Student: How does a small helical binder grip a surface where greasy side chains lie beside exposed backbone and charges of both signs? That is the problem at this site on a HEPN domain-containing protein from Actinomycetota.

The target sequence is: MSWAPGREAILGMIERHHLVIVVASSDLARSLLAQADEALETASEAALAERWYSAYANLWDGVRKALSALLQAQGLRPTRTGGHLAVEQAAVAQFTGSMGVLLRPVPRMRSTRNDAEYPDPDTQMQPARVLADLGMARDLVEACGKVLPHLTVFQR

The starting minibinder, 77 residues long, is: MEEIRRQVRSLFERLIAVAGPHRRMHRAHYANFLASLEAASLAGLRIFHAVLTVLLVRARERHRERVRNGLPDTDPD

Backbone model:
């Protein structure tokens, strides 16, 4: 049985070669979630050390890996052309109905992470933003972990 | 399937009760949720259940913090 929400969007991404169908792997998906948890622990440690840019890079890595875990359980993977944006687009297309509150900050988190790699004097990393987004990232990763066992393999 | 559908509806109603007055839940959003709930597969219902559980815990903690701090009981959109 296929996951129905967002099916047309997923097929479009496959047609454009932003996503590919692969053999689904629960083991790889769980490994990605474990890596996401580790990234959030690292982000927490960096934030405690007041290393705000490092903390943000790690919290974003955790978010990205958790969303990738959902796709891997479905037998989907981004291509180089699709990149991490394809992961975000696929997750939003399929899970906005159920996870929309948790997914809504993700595009802004990506933008914040991108800005942190190319610092601008007018866009300094704010500690309060890092701490708030870390909390949101933890909630998202937890939800992904609870969702993962219930996903079905994507079928064309 | 009816039991998990009932559980999901209960979680949603409890979430609205904790956060609804300050989240500005519109009648259309409630109706759309109910329609999605009725159309959901078993896998979809389990996903709804998992997500609503996380959201309810979060909403209850935000509510307790507001009460503890004497702040208005409001949520950001």
């Amino acid at each position: 049985m296929s996951w129905a929400p967002g099916r047309e969007a997923i097929l479009g991404m496959i047609e454009r070669h932003h996503l590919v169908i692969v053999v689904a792997s629960s083991d790889l998906a769980r490994s990605l979630l474990a890596q996401a948890d580790e990234a959030l622990e690292t982000a927490s440690e960096a934030a405690l050390a007041e290393r705000w840019y490092s903390a943000y890079a790690n919290l974003w890595d955790g978010v990205r890996k958790a969303l990738s875990a959902l796709l891997q359980a479905q037998g989907l993977r981004p291509t180089r052309t699709g990149g991490h944006l394809a992961v975000e687009q696929a997750a939003v297309a399929q899970f906005t109905g159920s996870m929309g509150v948790l997914l809504r900050p993700v595009p802004r988190m990506r933008s914040t992470r991108n800005d942190a790699e190319y610092p601008d004097p007018d866009t300094q990393m704010q500690p309060a933003r890092v701490l708030a987004d870390l909390g949101m990232a933890r909630d998202l990763v937890e939800a992904c972990g609870k969702v993962l066992p219930h996903l079905t393999v994507f079928q064309r | 399937m009816e039991e998990i559908r009932r559980q999901v509806r209960s979680l949603f109603e409890r979430l609205i009760a904790v956060a609804g007055p300050h989240r500005r839940m519109h009648r259309a959003h409630y109706a759309n949720f109910l329609a999605s709930l009725e159309a959901a597969s078993l896998a979809g219902l389990r996903i709804f259940h998992a997500v609503l559980t996380v959201l309810l815990v979060r909403a209850r903690e935000r509510h307790r913090e507001r009460v503890r701090n004497g702040l208005p009981d409001t949520d950001p959109d």

Tutor: It has to cover the nonpolar patches without stranding polar groups away from water. Every structure and outcome here is a computed prediction, with no binding measured experimentally.

The starting binder relies on helix 3. Its Ile47 rests against target Trp3 and Val147, while its Phe48, Val51 and Leu55 follow the target stretch from Gly97 to Leu102. Binder Arg58 forms a salt bridge with target Asp139. Each mutant carries swaps in the binder and is compared with the working design, the best so far.

Student: What happens with Gly44Leu + Arg46Tyr?

Tutor: The modelled interface deteriorates sharply. In helix 3, binder Gly44 originally grazes target Trp3 and binder Arg46 lies against target His150, but the mutant has no reliable placement. Leucine may crowd the tryptophan, or tyrosine may be a poor substitute for flexible, charged arginine.

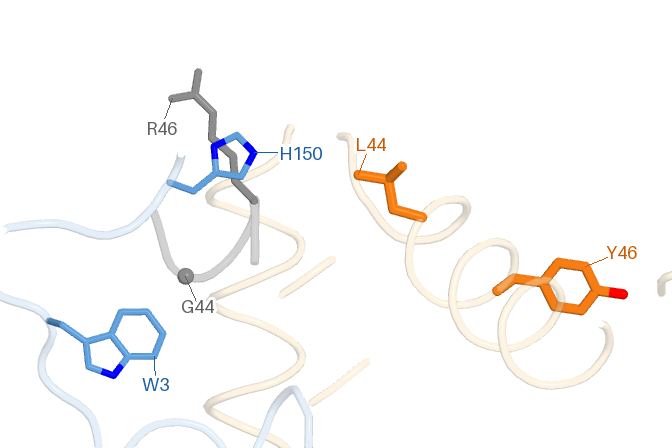
Gly44Leu + Arg46Tyr near target Trp3 and His150, with old side chains gray, new ones orange and target residues blue. Only one of the repeated predictions is pictured each time, with dashes for its possible hydrogen bonds; the text counts only contacts that most of the models share.

Student: And Ala43Lys + Ala50Glu?

Tutor: It is far inferior by the score, with no dependable bound structure. Binder Ala43 only brushes target Trp3 and His150, and binder Ala50 sits against target Lys146. Glutamate beside lysine sounds attractive, but long charged side chains may not fit both helix 3 sites.

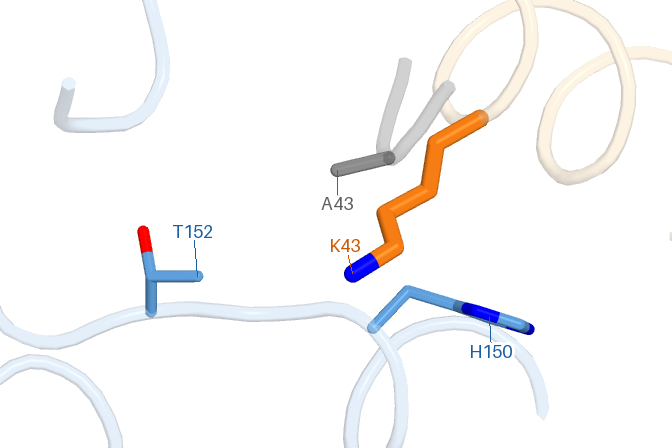
Ala43Lys beside target His150 and Thr152.

Student: What about Arg46Lys + Ile47Asp?

Tutor: This is also far inferior by the score, and its docking is uncertain. Lysine keeps the charge beside target His150, whereas aspartate puts a carboxylate where isoleucine covers target Trp3 and Val147. Burying charge is costly, so I suspect the aspartate, though the pair cannot prove it.

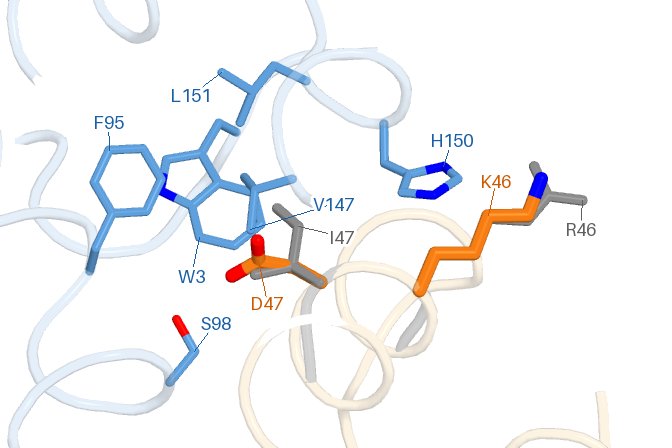
Arg46Lys + Ile47Asp with target Trp3, Val147 and His150.

Student: How does Val51Tyr + Val54Ile fare?

Tutor: The modelled interface deteriorates greatly, leaving no trustworthy arrangement. Midway along helix 3, binder Val51 meets target Ser98 and Met99, and binder Val54 meets target Glu142, Ala143 and Lys146. Both swaps add bulk, but tyrosine adds much more and seems the likelier obstacle.

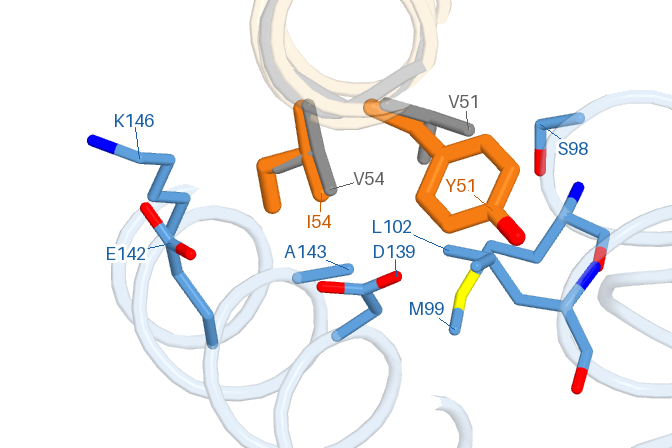
Val51Tyr + Val54Ile among target Ser98, Met99, Glu142, Ala143 and Lys146.

Student: And Phe48Tyr + Val51Met?

Tutor: By the score it is far inferior, and the binder finds no clear position. Binder Phe48 normally lies over target Gly97 and Ser98. A hydroxyl there may lack a partner, or methionine may overfill the valine's space beside target Met99.

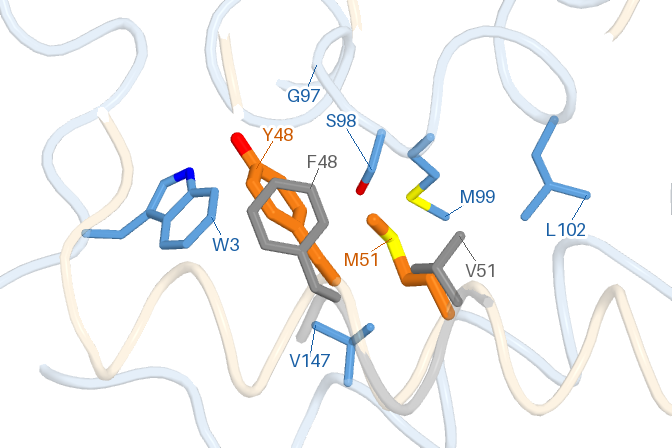
Phe48Tyr + Val51Met near target Gly97, Ser98 and Met99.

Student: What does Leu55Glu do alone?

Tutor: It is inferior by the score. The leucine on helix 3 covers target Val101 and Leu102, and with glutamate the complex becomes uncertain. Those hydrocarbon side chains probably offer a carboxylate nothing in return for the water it sheds.

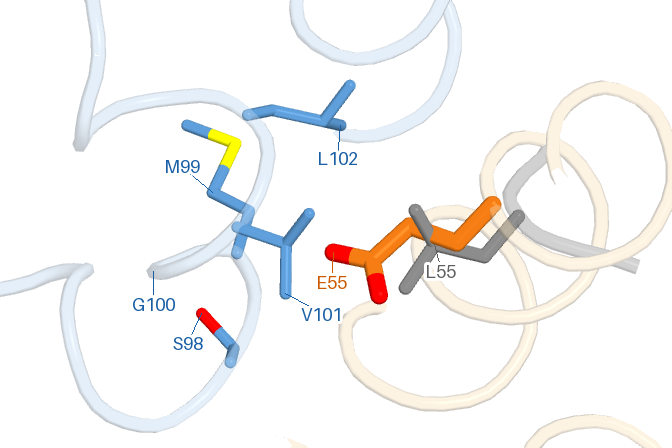
Leu55Glu facing target Val101 and Leu102.

Student: What about Ala43Gln?

Tutor: The modelled interface improves, and this becomes the working design. Where alanine hardly reaches the target, glutamine leans on target Trp3 and hydrogen-bonds to the backbone of target His150. A longer polar side chain seems to suit this spot, though that does not show the hydrogen bond is the cause.

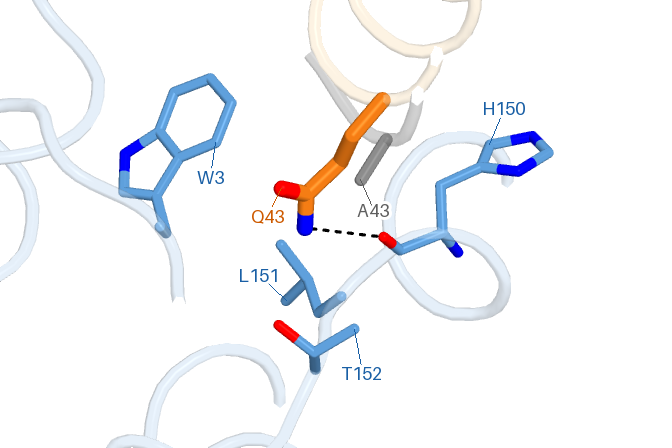
Ala43Gln with target Trp3, His150, Leu151 and Thr152.

Student: And Val54Phe?

Tutor: It is about level by the score, so valine stays. Either side chain touches target Asp139, Glu142, Ala143 and Lys146. Binder Arg62 gains a salt bridge to target Asp139, while binder Arg58 loses its packing there. Since a ring fits, the earlier Val51Tyr + Val54Ile result points more toward the tyrosine.

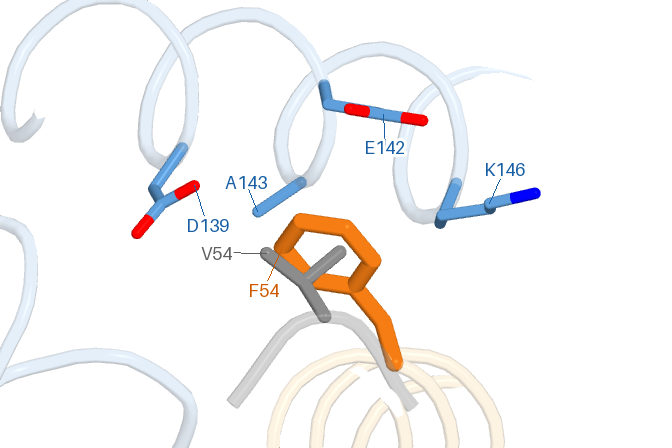
Val54Phe against target Asp139, Glu142, Ala143 and Lys146.

Student: How about Ile47Met?

Tutor: The modelled interface deteriorates. Isoleucine nestles against target Trp3 and Val147, while methionine yields no convincing complex. Both are nonpolar, so the site probably cares about shape too, preferring the branched, less flexible residue.

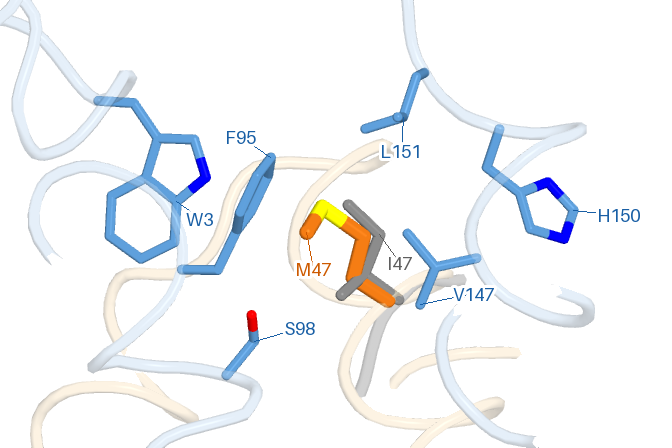
Ile47Met near target Trp3, Phe95 and Val147.

Student: What comes of Asn32Asp + Arg46Lys?

Tutor: The score is essentially unchanged, and neither swap is kept. Binder position 32, in helix 2, has no lasting target contact either way. Lysine lies against target His150 as arginine does, which strengthens the suspicion against aspartate in Arg46Lys + Ile47Asp.

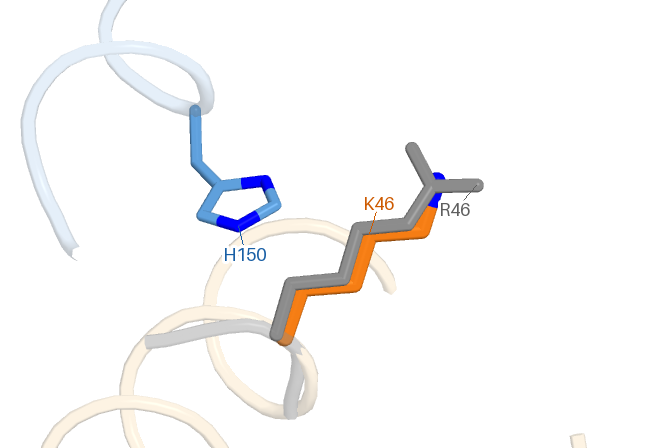
Arg46Lys beside target His150.

Student: And Val8Leu + His22Arg?

Tutor: This mutant is superior by the score, and both swaps join the working design. Binder position 8, in helix 1, stays out of the interface. In helix 2, arginine replaces a histidine with no steady target partner and forms a salt bridge to target Asp139. Binder Arg62 also pairs with that aspartate, and binder Met25 and His26 settle against target Val101. Charge pairing plausibly helps, but leucine might contribute through the binder's own packing.

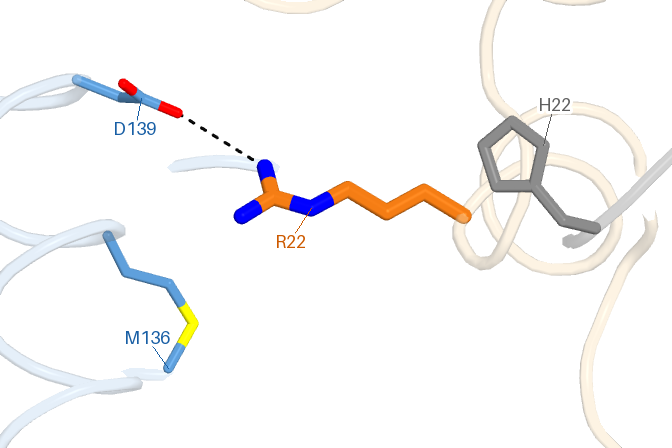
His22Arg with target Met136 and Asp139.

Student: What does Gln43Tyr give?

Tutor: A large deterioration of the modelled interface. Glutamine's contacts with target Trp3 and the His150 backbone give way to an unresolved placement. A rigid aromatic ring may be too bulky for this corner.

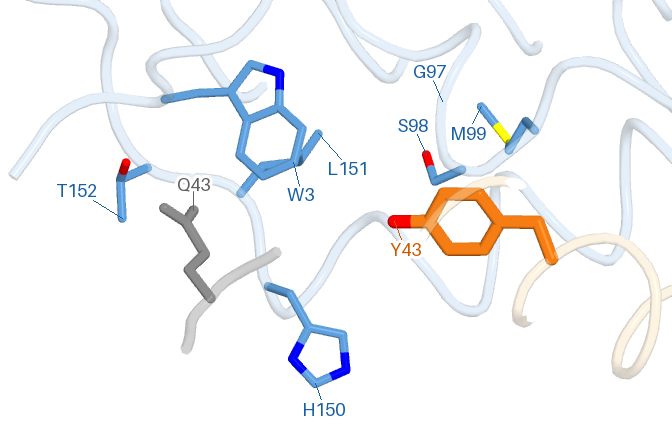
Gln43Tyr near target Trp3, His150 and Thr152.

Student: And Gln43Gly + Arg58Tyr?

Tutor: It is far inferior by the score, without a credible docking. Glycine removes the side chain that reaches target Trp3 and His150 and can loosen a helix. Tyrosine cannot replace the salt bridges that binder Arg58 now makes with target Asp139 and Glu142. Either loss could matter.

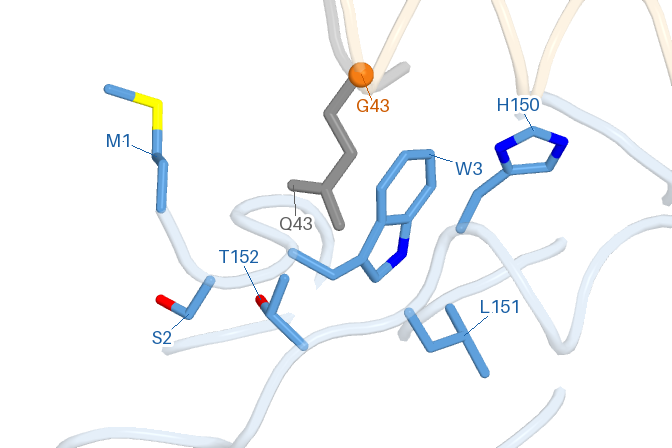
Gln43Gly beside target Trp3 and His150.

Student: How does Arg46Leu + Ile47Gly turn out?

Tutor: The modelled interface deteriorates severely, and no bound position is reliable. Leucine removes the charge next to target His150, and glycine leaves nothing where isoleucine touches target Trp3, Val147 and His150. That gap is a likely cause, although it is not isolated here.

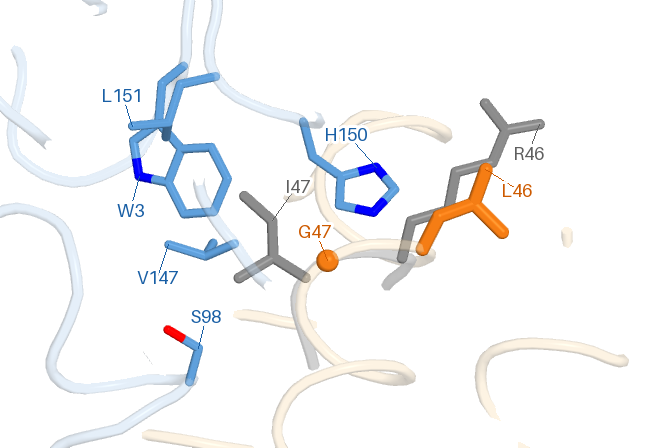
Arg46Leu + Ile47Gly with target Trp3, Val147 and His150.

Student: What about Gln43Phe + Ile47Gln?

Tutor: By the score it is far inferior, and the complex is again ill-defined. Phenylalanine's ring cannot make glutamine's hydrogen bond to target His150, and a polar amide replaces hydrocarbon against target Trp3 and Val147. Earlier single swaps make both changes suspect.

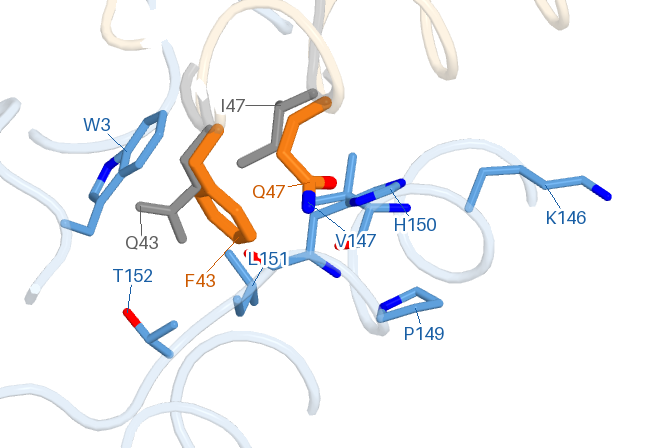
Gln43Phe + Ile47Gln among target Trp3, Val147, His150 and Leu151.

Student: And Gln43Glu?

Tutor: It is roughly equal by the score, and glutamine stays. Glutamate keeps neither the packing on target Trp3 nor the bond to the target His150 backbone, so the contacts do not explain this result. It warns against treating that hydrogen bond as essential.

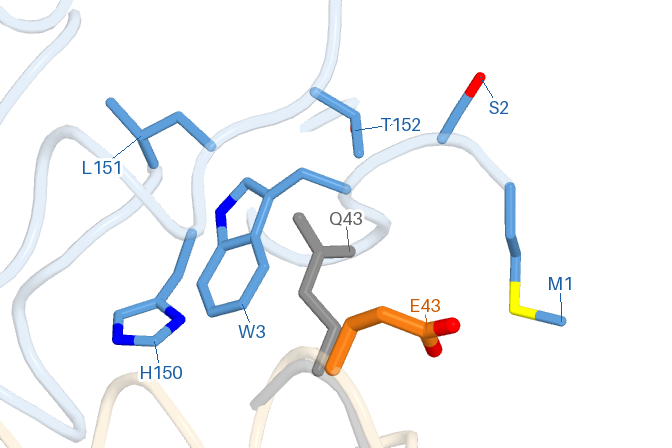
Gln43Glu near target Trp3, His150 and Thr152.

Student: What happens with Ser36Thr + Arg46Tyr?

Tutor: The modelled interface deteriorates markedly. In the binder's loop, threonine loses serine's faint touch on target Gly97, while tyrosine still meets target His150. Binder Gln43 and Val54 gain contacts with target His150 and Asp139 respectively, but binder Met25, His26 and His29 all leave target Val101. Losing that helix 2 support may be the cost, and either swap could be responsible.

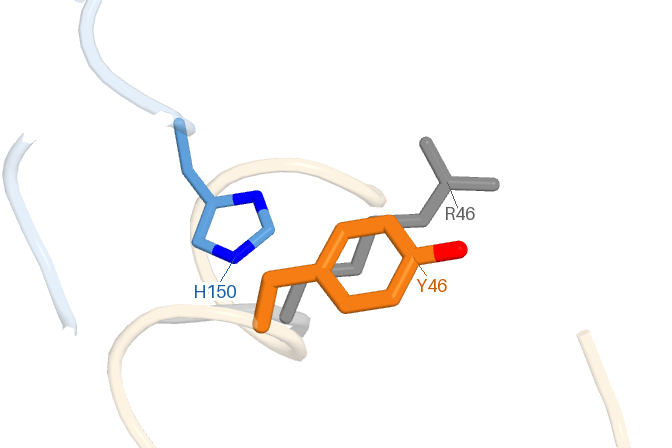
Arg46Tyr against target His150.

Student: And Gln43Met + Phe48Tyr?

Tutor: That mutant is far inferior by the score. Methionine touches target Ser2, Trp3 and Thr152 without glutamine's backbone bond, and tyrosine covers target Gly97 and Ser98 as phenylalanine does. The contacts explain little. Both mutants containing Phe48Tyr fare badly, which casts suspicion on its hydroxyl without proving anything.

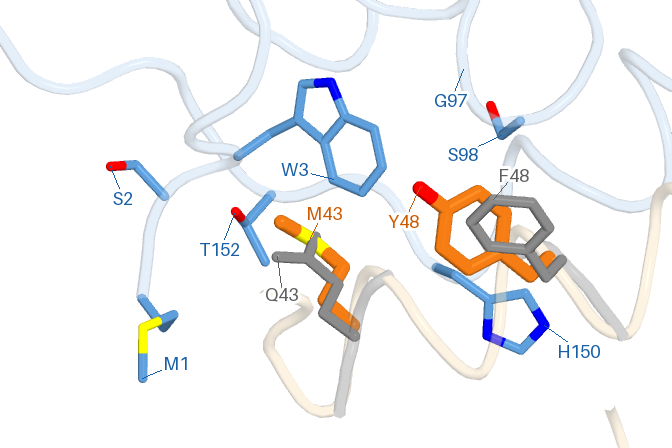
Gln43Met + Phe48Tyr with target Ser2, Trp3, Gly97, Ser98 and Thr152.

Student: What about Arg24Glu + Leu37Glu?

Tutor: The modelled interface improves greatly, and both swaps are kept. Binder position 24, in helix 2, has no stable target contact before or after. In the binder's loop, Glu37 rests on target Ala4 and Pro5, where leucine has no steady partner. Binder His29 gains hydrogen bonds to the backbone of target Gly97 and Ser98, and binder Phe33 comes against that glycine.

In exchange, binder His26, Phe48 and Val51 lose touch with target Val101, Gly97 and Met99 respectively. Neither glutamate forms a salt bridge with the target, so the benefit may come from reseating helix 2 and the loop, with neither swap earning sole credit.

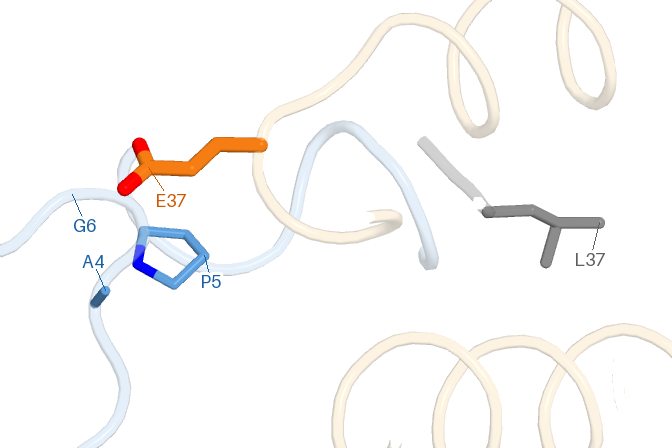
Leu37Glu beside target Ala4, Pro5 and Gly6.

Student: Where does that leave the design?

Tutor: This working design is the best overall, carrying Val8Leu + His22Arg + Arg24Glu + Leu37Glu + Ala43Gln. It is far superior to the start by the score, and its interface is predicted with confidence.

Its sequence is: MEEIRRQLRSLFERLIAVAGPRREMHRAHYANFLASEEAASLQGLRIFHAVLTVLLVRARERHRERVRNGLPDTDPD

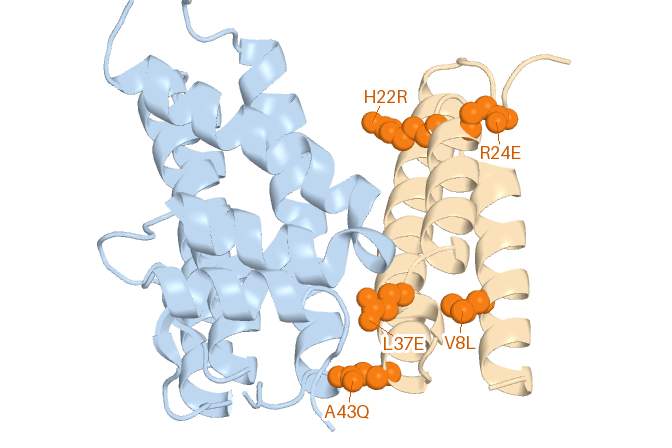
The final complex, with the target pale blue, the binder pale orange and side chains that differ from the start as orange spheres.

Student: So what does this target want from a binder?

Tutor: The predictions favor a closely fitted nonpolar face on helix 3. Single swaps support branched Ile47 against target Trp3 and Val147, and Leu55 against target Val101 and Leu102. Paired swaps suggest, less firmly, keeping binder Gly44, Ala50 and Val51 small and Phe48 unchanged. Binder position 54 accepts valine or phenylalanine.

Around that face, they favor binder Arg58 and Arg62 opposite target Asp139, arginine or lysine at binder position 46, and glutamine or glutamate at 43. Binder Arg22 is retained, though its salt bridge is absent from the final interface.

Helix 2 and the loop complete the modelled grip. Binder Met25 covers target Val101, while binder His29 and Phe33 meet target Gly97 and Ser98. Binder Glu37 lies on target Ala4 and Pro5, and binder Glu38, never swapped, hydrogen-bonds to the target backbone from Thr96 to Ser98.

The predictions argue against charge in the nonpolar face, reshaping binder Ile47, aromatic rings at binder position 43 and probably 46, and changes that draw helix 2 away from the target.